Reshaping a minibinder against a halobacterial cyclase

The surface that this binder covered on a cyclase from Halobacteria was largely hydrophobic. A long helix offered small and aliphatic side chains, followed by an arginine-rich stretch. Beside it lay a tryptophan, a loop bearing a phenylalanine and an isoleucine, and a nonpolar patch formed by strands and loops. All structures and binding effects described here were computed, and none was measured.

Target sequence: MPTYRRRTRIAAPLADVWAFHSRVEGLQRLTPSWVNLQVDGIDRPADATSSNRSGAAGDATVDGDATVDGATTDDAAANDATAELVAGTEIRLSVRPFGIGPRQRVVSRIRDRHAGSGRAYFVDEMATGPLPEWVHTHLFLADGEDTILVDDVHYRLPCRVVTDRLAPATDVGLELAFRDRHRRTKAALE

Starting binder, with 64 residues and three helices: INKKVFNEFIKFLKEIIDDDPDEIDKKLISFPESFIKKYKNDPDKEDAIATFITLFTIVILGYL

Here is the predicted structure of the unmutated complex.
């Protein structure tokens, strides 16, 4: 299974780097304009938005209000809470590189998310998209007042891409994209 | 899959990969115009465009 990994040091505290990457706005800021990225929607799992999450004891009274429309991501609270892309969240994206050809849909699903002292990570996967498998781990490690960011991707190429010997393009393409992405991350946070 | 486009893609990305971000963006923004101009009368234009889109889809995934 092909993999890609790149590490960088960001001269910013873990909390700031983590908060930036925990919002869809961060994705938009890291993506160059030639991609023509659109965020078509963010779908959170119903149980993540319900009031029966953890000990909050917001309890049934809050739940009564929260059932206003069940899919309530009221524009303010849910959008602010998208800084917490909880496990099960799906981000519906579309791109039109260079404005050429049909707009291409991608759905990214948050598989796992954890934040702890000195360490945080999330894992996203391609629920819909051009590859049969794409699993991207974002790891953040505190290092004094700095942060170590590690991007680790496990992916599978379509059979036709392999048989047509296009695999070398993935190494070069991902290297360019992640080098550029890390520089943009530094520009946003340092 | 168009081999000429594939080889040009690899060569182009390797030429810009160590540039700073502003220079990479500048070269990437101008690349489609030169590509379209080069292939506008090519009998394999449709295959070249399809290959071009496929290859840049991979680059885009690195940003998403």
């Amino acid at each position: 299974m092909p993999t890609y990994r790149r590490r960088t040091r960001i001269a910013a505290p873990l909390a700031d780097v983590w908060a930036f990457h925990s919002r869809v706005e961060g994705l938009q800021r890291l993506t160059p304009s030639w991609v023509n990225l659109q965020v078509d929607g963010i779908d959170r799992p119903a149980d993540a938005t319900s009031s029966n999450r953890s000990g909050a004891a917001g309890d049934a009274t809050v739940d009564g209000d929260a059932t206003v429309d069940g899919a309530t991501t009221d524009d303010a609270a849910a959008n602010d809470a998208t800084a917490e892309l909880v496990a099960g969240t799906e981000i519906r994206l579309s791109v039109r590189p260079f404005g050429i050809g049909p707009r291409q849909r991608v759905v990214s699903r948050i598989r796992d998310r954890h934040a702890g002292s000195g360490r945080a990570y999330f894992v996203d996967e391609m629920a819909t998209g051009p590859l049969p498998e794409w699993v991207h781990t974002h790891l953040f490690l505190a290092d004094g007042e700095d942060t170590i960011l590690v991007d680790d991707v496990h992916y599978r190429l379509p059979c036709r891409v392999v048989t047509d010997r296009l695999a070398p393009a993935t190494d070069v393409g991902l290297e360019l994209a992640f080098r550029d992405r890390h520089r943009r991350t530094k520009a946003a946070l340092e | 899959i168009n081999k000429k486009v594939f080889n040009e893609f690899i060569k182009f990305l390797k030429e810009i990969i160590d540039d700073d971000p502003d220079e990479i963006d500048k070269k990437l923004i101008s690349f489609p115009e030169s590509f379209i101009k080069k292939y506008k009368n090519d009998p394999d234009k449709e295959d070249a465009i399809a290959t071009f889109i496929t290859l840049f889809t991979i680059v885009i995934l690195g940003y998403l």

Each trial made one or more swaps in the reference, meaning the best design up to that point. The starting binder was the first reference.

Trial 1 combined Val59→Glu and Tyr63→Trp in the binder's third helix, and predicted binding was reduced. The tryptophan preserved the tyrosine's hydrogen bonds to target Asp180 and Arg181. The glutamate stayed against target Gly173 but lost the valine's contact with target Trp34. A charge in these nonpolar surroundings was a plausible cost, although the two swaps were not separated.

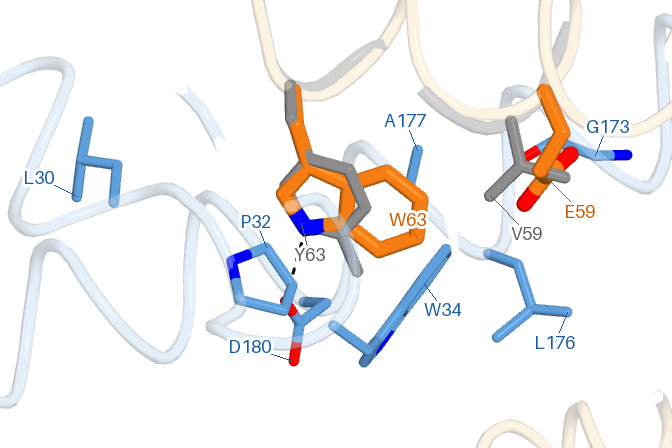
Val59→Glu and Tyr63→Trp near target Trp34, Gly173 and Asp180, with old side chains gray, new ones orange and target residues blue. Throughout, dashed lines are the polar contacts of just the one model drawn; the discussion ignores those that don't recur across predictions.

In trial 2, Phe56→Trp in the third helix improved predicted binding. Both rings lay against target Trp34 and Phe98, so the larger indole may simply have covered the same aromatic patch more fully. Nearby, target Trp34 exchanged its contact with binder Val59 for one with binder Tyr63. This design became the reference.

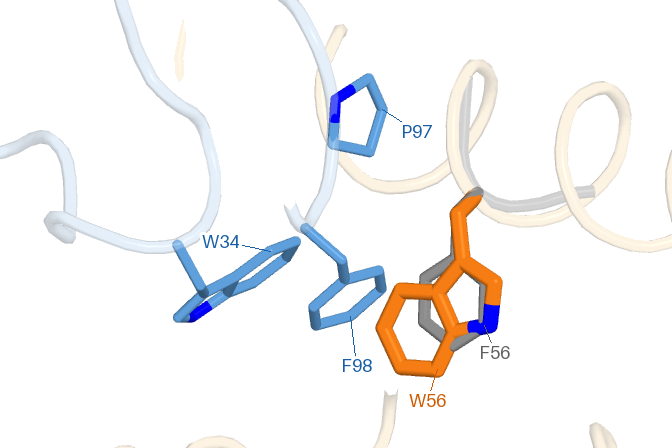
Phe56→Trp beside target Trp34, Pro97 and Phe98.

Trial 3 paired Ile1→Met at the N-terminus with Ile17→Val in the first helix, for a predicted gain. Ile1 had touched target Asp164 and Leu166, whereas methionine found no lasting partner. Val17 stayed against target Leu176 and met Val172, and its backbone hydrogen bond moved from target Arg183 to Arg179. Binder Phe35 and Ile36 also reached target Ile100. These scattered changes singled out no cause, and both swaps were carried forward.

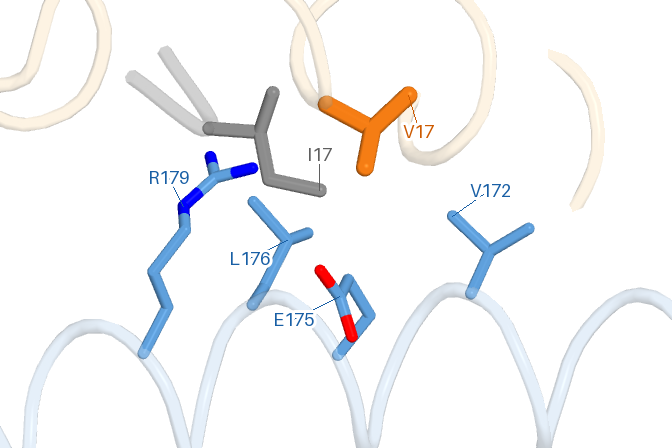
Ile17→Val among target Val172, Glu175, Leu176 and Arg179.

Trial 4 made Ile53→Ser and Trp56→Phe in the third helix, and the predicted loss was large. Ile53 had rested against target Gly101, Pro102 and Gln104, while serine offered only a hydrogen bond to Gln104. Phenylalanine retained target Pro97 and Phe98 but let go of Trp34. Undoing trial 2 probably explained part of the loss, and removing nonpolar surface at position 53 may have added to it.

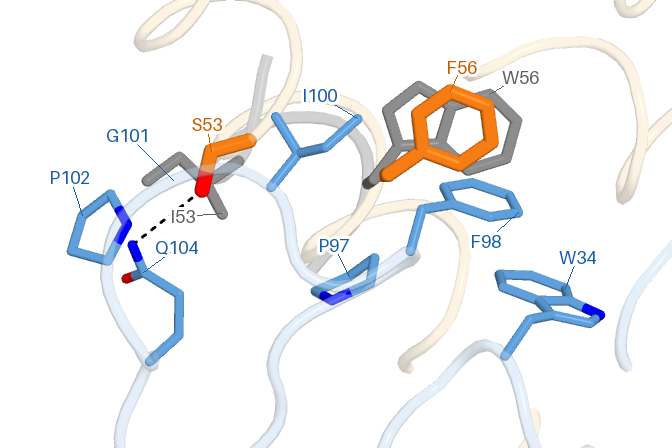
Ile53→Ser and Trp56→Phe with target Trp34, Phe98, Pro102 and Gln104.

Trial 5 introduced Leu13→Asn, Pro32→Ala, Ser34→Asp and Asp44→Lys into the binder, and predicted binding improved. In the first helix, position 13 shifted from target Gly173 to Val172. In the second, Ala32 touched target Phe98 as the proline had. Binder positions 34, in the second helix, and 44, in a loop, had no consistent target partner before or after. Meanwhile binder Met1, Phe6 and Ile10 picked up target Leu166, Ala169 and Val172, respectively. The first helix may have settled more closely, but no single swap could be credited. All four entered the reference.

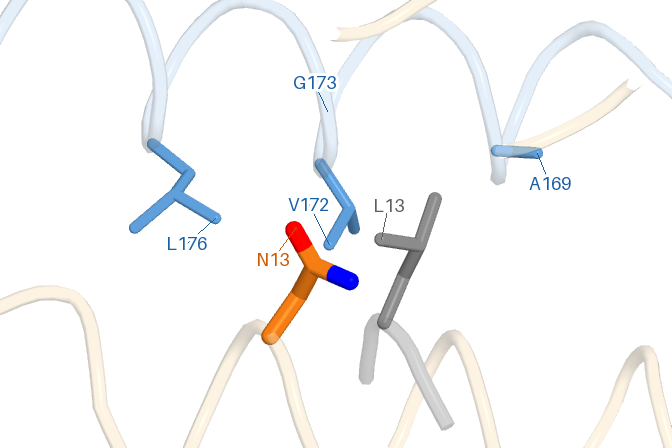
Leu13→Asn facing target Ala169, Val172, Gly173 and Leu176.

With Val59→Leu alone, trial 6 sharply reduced predicted binding. Leucine kept the valine's contacts with target Trp34 and Gly173 and extended to Leu176 and Ala177. However, binder Trp56 lost target Leu176, and binder Ile53 lost target Ile100. A glycine lets a neighboring helix approach closely, so extra bulk opposite Gly173 may have disturbed the surrounding fit, even as the leucine itself touched more of the target.

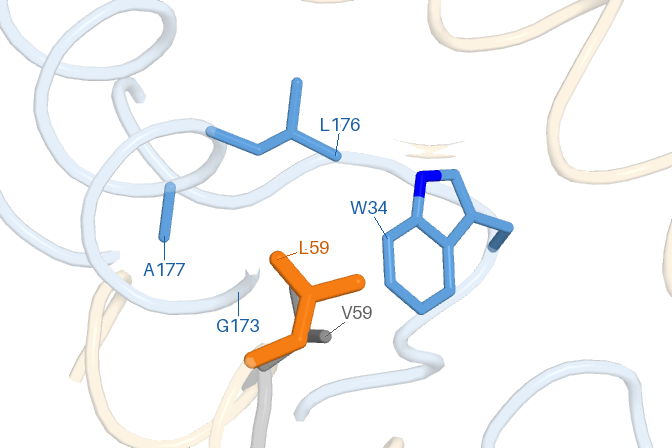
Val59→Leu opposite target Trp34, Gly173, Leu176 and Ala177.

Trial 7, Leu61→Trp near the end of the third helix, left predicted binding essentially unchanged. Tryptophan met target Pro130, Leu131 and Trp134, as leucine had, but not Met126. This nonpolar patch apparently accepted a larger side chain without rewarding it, and the reference kept Leu61.

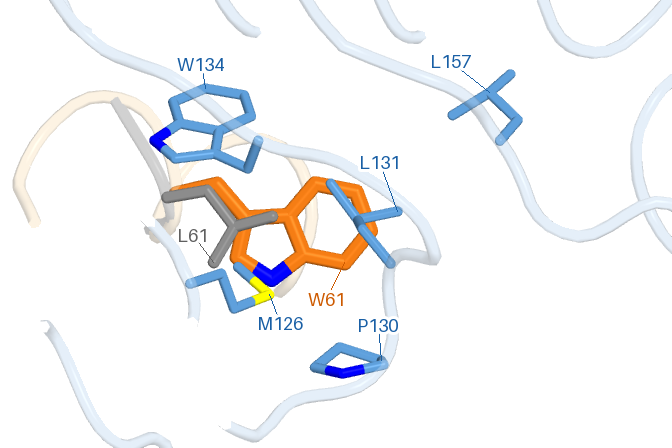
Leu61→Trp near target Met126, Pro130, Leu131 and Trp134.

In trial 8, Ile16→Val and Val59→Ala together made no appreciable difference to predicted binding. In the first helix, the shortened residue 16 only grazed its former partner, target Leu176. Ala59 kept target Gly173 but lost Trp34. A new salt bridge from binder Asp18 to target Arg183, and a contact from binder Ile24 to target Leu176, may have compensated. Position 59 seemed to tolerate shrinking better than growing, but neither swap was retained.

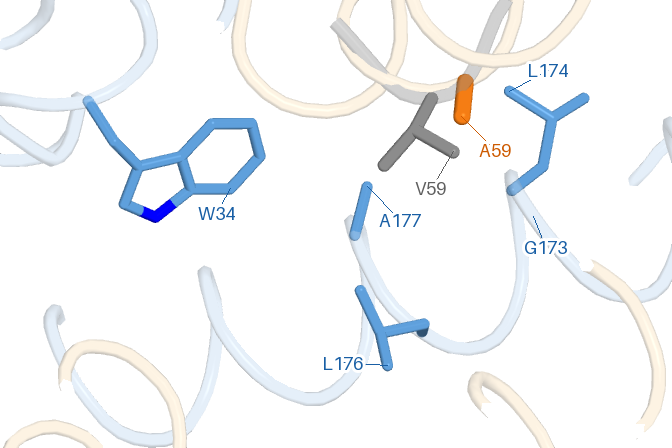
Val59→Ala with target Trp34, Gly173, Leu176 and Ala177.

Trial 9 joined Asp19→Ala, in the loop after the first helix, with Ala32→Leu and produced a large predicted loss. Residue 19 kept its backbone hydrogen bond to target Arg183, and residue 32 still touched target Phe98, so the direct contacts did not explain the result. Elsewhere, binder Pro21 lost target Arg183 and binder Ile36 lost target Ile100. Crowding by leucine and removal of a negative charge near the target's arginines were both possible causes.

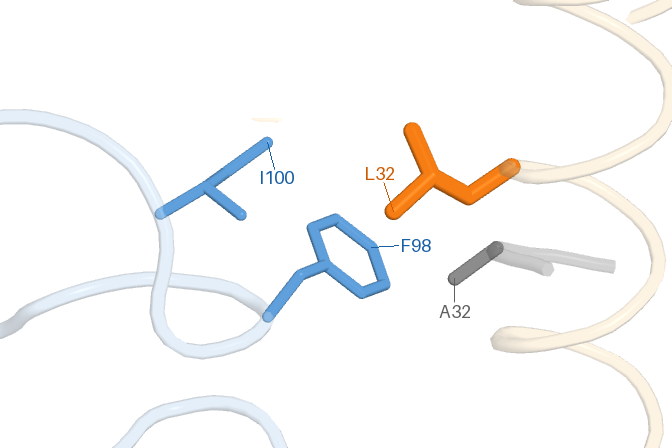
Ala32→Leu beside target Phe98 and Ile100.

Trial 10 tested Asp18→Ala in the same binder loop, and predicted binding fell. The aspartate had formed a salt bridge with target Arg179, whereas alanine made only a backbone hydrogen bond to Arg183. Neighboring binder Val17 also came away from target Glu175 and Leu176. The charge pair probably helped hold this end of the first helix against the target.

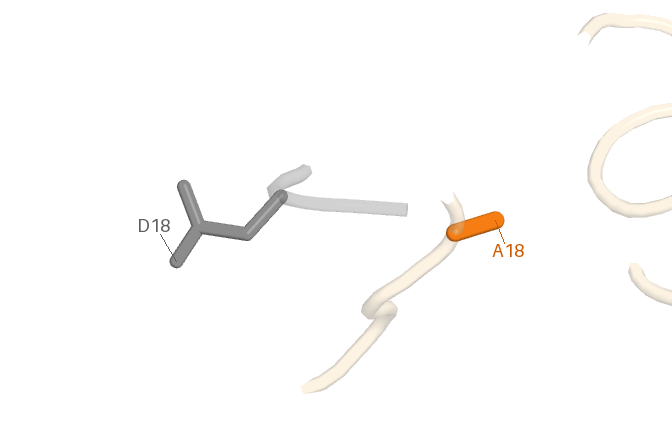
Asp18→Ala, with the old binder superimposed on the new pose and no target residue near enough to draw.

Tyr63→Pro, in trial 11, greatly reduced predicted binding. The tyrosine had nestled among target Pro32, Ala177, Asp180 and Arg181, with a hydrogen bond to Asp180 and a backbone hydrogen bond to Arg181. Proline merely brushed target Leu27 and Arg181. The loss of both packing and hydrogen bonds was the likely cause. Proline also lacks a backbone amide hydrogen and may have distorted the end of the third helix.

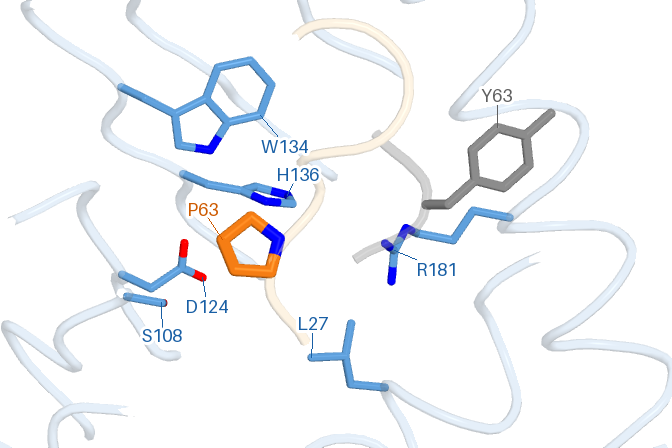
Tyr63→Pro near target Leu27, Trp134 and Arg181, with the old binder superimposed on the new pose.

Trial 12 brought together Lys3→Ser, Asp18→Ser, Ala32→Pro and Phe52→Ser, and predicted binding dropped steeply. In the first helix, Ser3 gained a hydrogen bond to target Arg165, and the restored binder Pro32 touched target Phe98 and Ile100. Ser18, however, gave up the salt bridge to target Arg179. In the third helix, Ser52 lost the phenylalanine's hold on target Phe98 and Ile100. Those losses plausibly outweighed the additions, though their shares remained unknown.

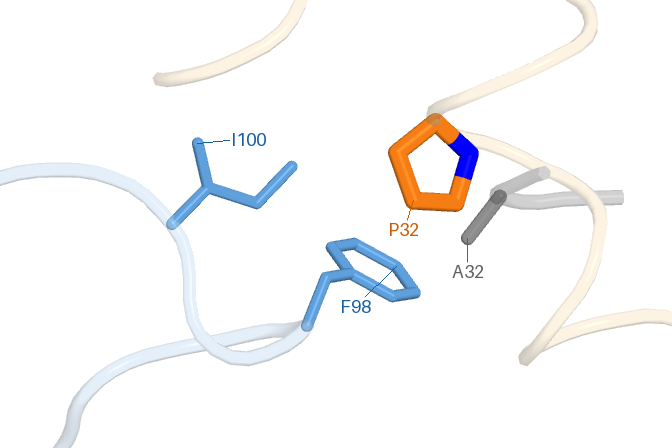
Ala32→Pro next to target Phe98 and Ile100.

In trial 13, Asp18→Tyr gave a predicted loss. Tyrosine lay along target Arg179 and Arg183 and made a backbone hydrogen bond to the latter, but it could not form the salt bridge. Since a small and a large neutral residue had each fallen short as single swaps, negative charge appeared to matter more than size here.

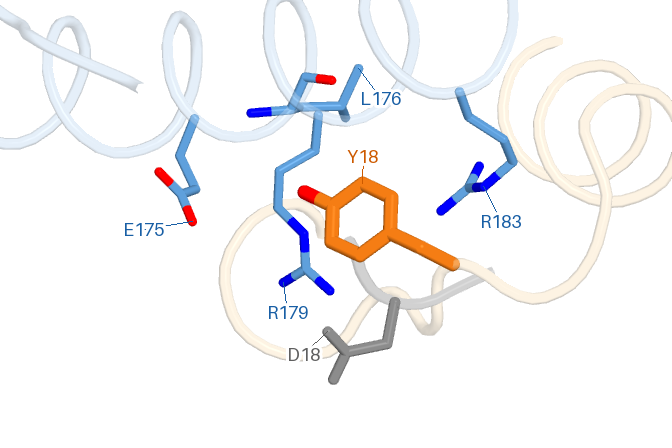
Asp18→Tyr among target Glu175, Leu176, Arg179 and Arg183.

Trial 14 combined Phe6→Tyr, Ile16→Phe, Val59→Arg and Tyr63→Phe, and predicted binding was strongly reduced. Tyr6 added a hydrogen bond to the backbone of target Arg165, and Phe16 maintained contact with target Leu176. Arg59 lost target Trp34 and placed a long, charged side chain against Gly173 and Leu176. Phe63, lacking the hydroxyl, lost the hydrogen bond to target Asp180. No swap was isolated, but the result fitted the other predicted losses in designs that enlarged residue 59.

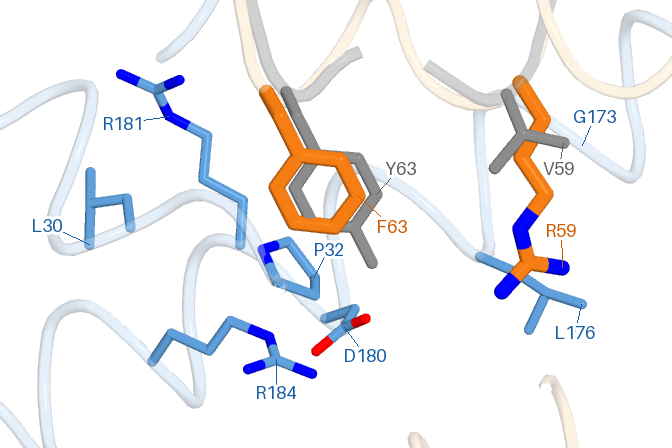
Val59→Arg and Tyr63→Phe near target Pro32, Gly173, Leu176, Asp180 and Arg181.

Trial 15 applied Asp20→Glu, Ile24→Lys, Ile53→Ser and Trp56→Phe, with a large predicted loss. Loop residue 20 lost its faint contact with target Arg183. In the second helix, Ile24 had leaned on target Asp180, whereas lysine ended up near the like charge of target Arg6. Ser53 lost target Ile100, and Phe56 kept target Trp34 and Phe98 but traded Leu176 for Pro97. The whole binder shifted, bringing its first helix toward target Trp34 and Phe98, so individual contact changes could have been either causes or consequences of the move.

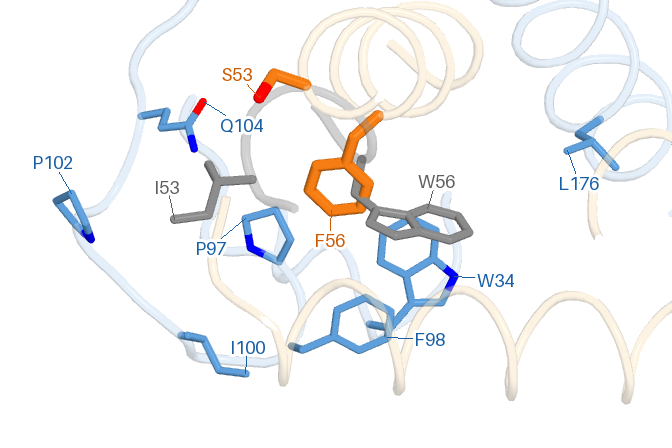
Ile53→Ser and Trp56→Phe with target Trp34, Pro97, Phe98, Ile100 and Leu176.

The best design overall was the reference established in trial 5. It carried Ile1→Met, Leu13→Asn, Ile17→Val, Pro32→Ala, Ser34→Asp, Asp44→Lys and Phe56→Trp. Its predicted binding was greatly improved over the start, and its interface was modelled with confidence.

Final binder sequence: MNKKVFNEFIKFNKEIVDDDPDEIDKKLISFAEDFIKKYKNDPKKEDAIATFITLWTIVILGYL

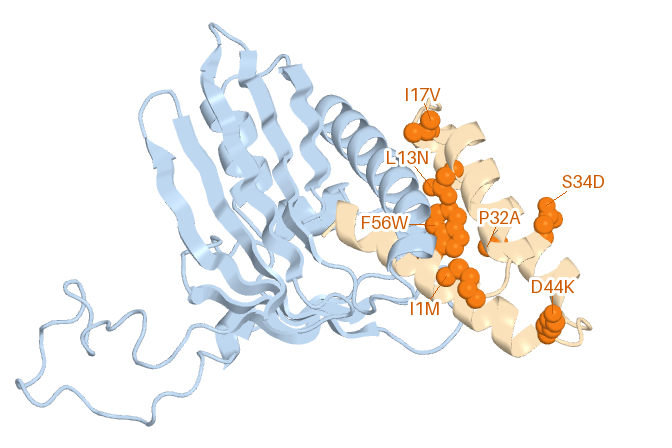
The whole final complex, with the target pale blue, the binder pale orange and side chains that differ from the start as orange spheres.

Against this target, the predictions favored a hydrophobic third helix in the binder. Tryptophan at position 56, against target Trp34 and Phe98, was the only swap to give a predicted gain by itself. Binder Phe52 and Ile53 covered target Ile100, while binder Ile60, Leu61 and the terminal Leu64 met the neighboring nonpolar surface. Position 59 suited a small residue, valine or perhaps alanine, opposite target Gly173. Position 63 suited tyrosine, which supplied both a ring and a hydrogen bond to target Asp180. Along the target's long helix, the favored design placed a mostly nonpolar face of its first helix, followed by an acidic residue at position 18 to pair with target Arg179.

The predictions argued against extra bulk at binder position 59, proline at 63 and a neutral residue at 18. With less certainty, because the swaps came in groups, they also disfavored charge at 59 and serine at 52 or 53.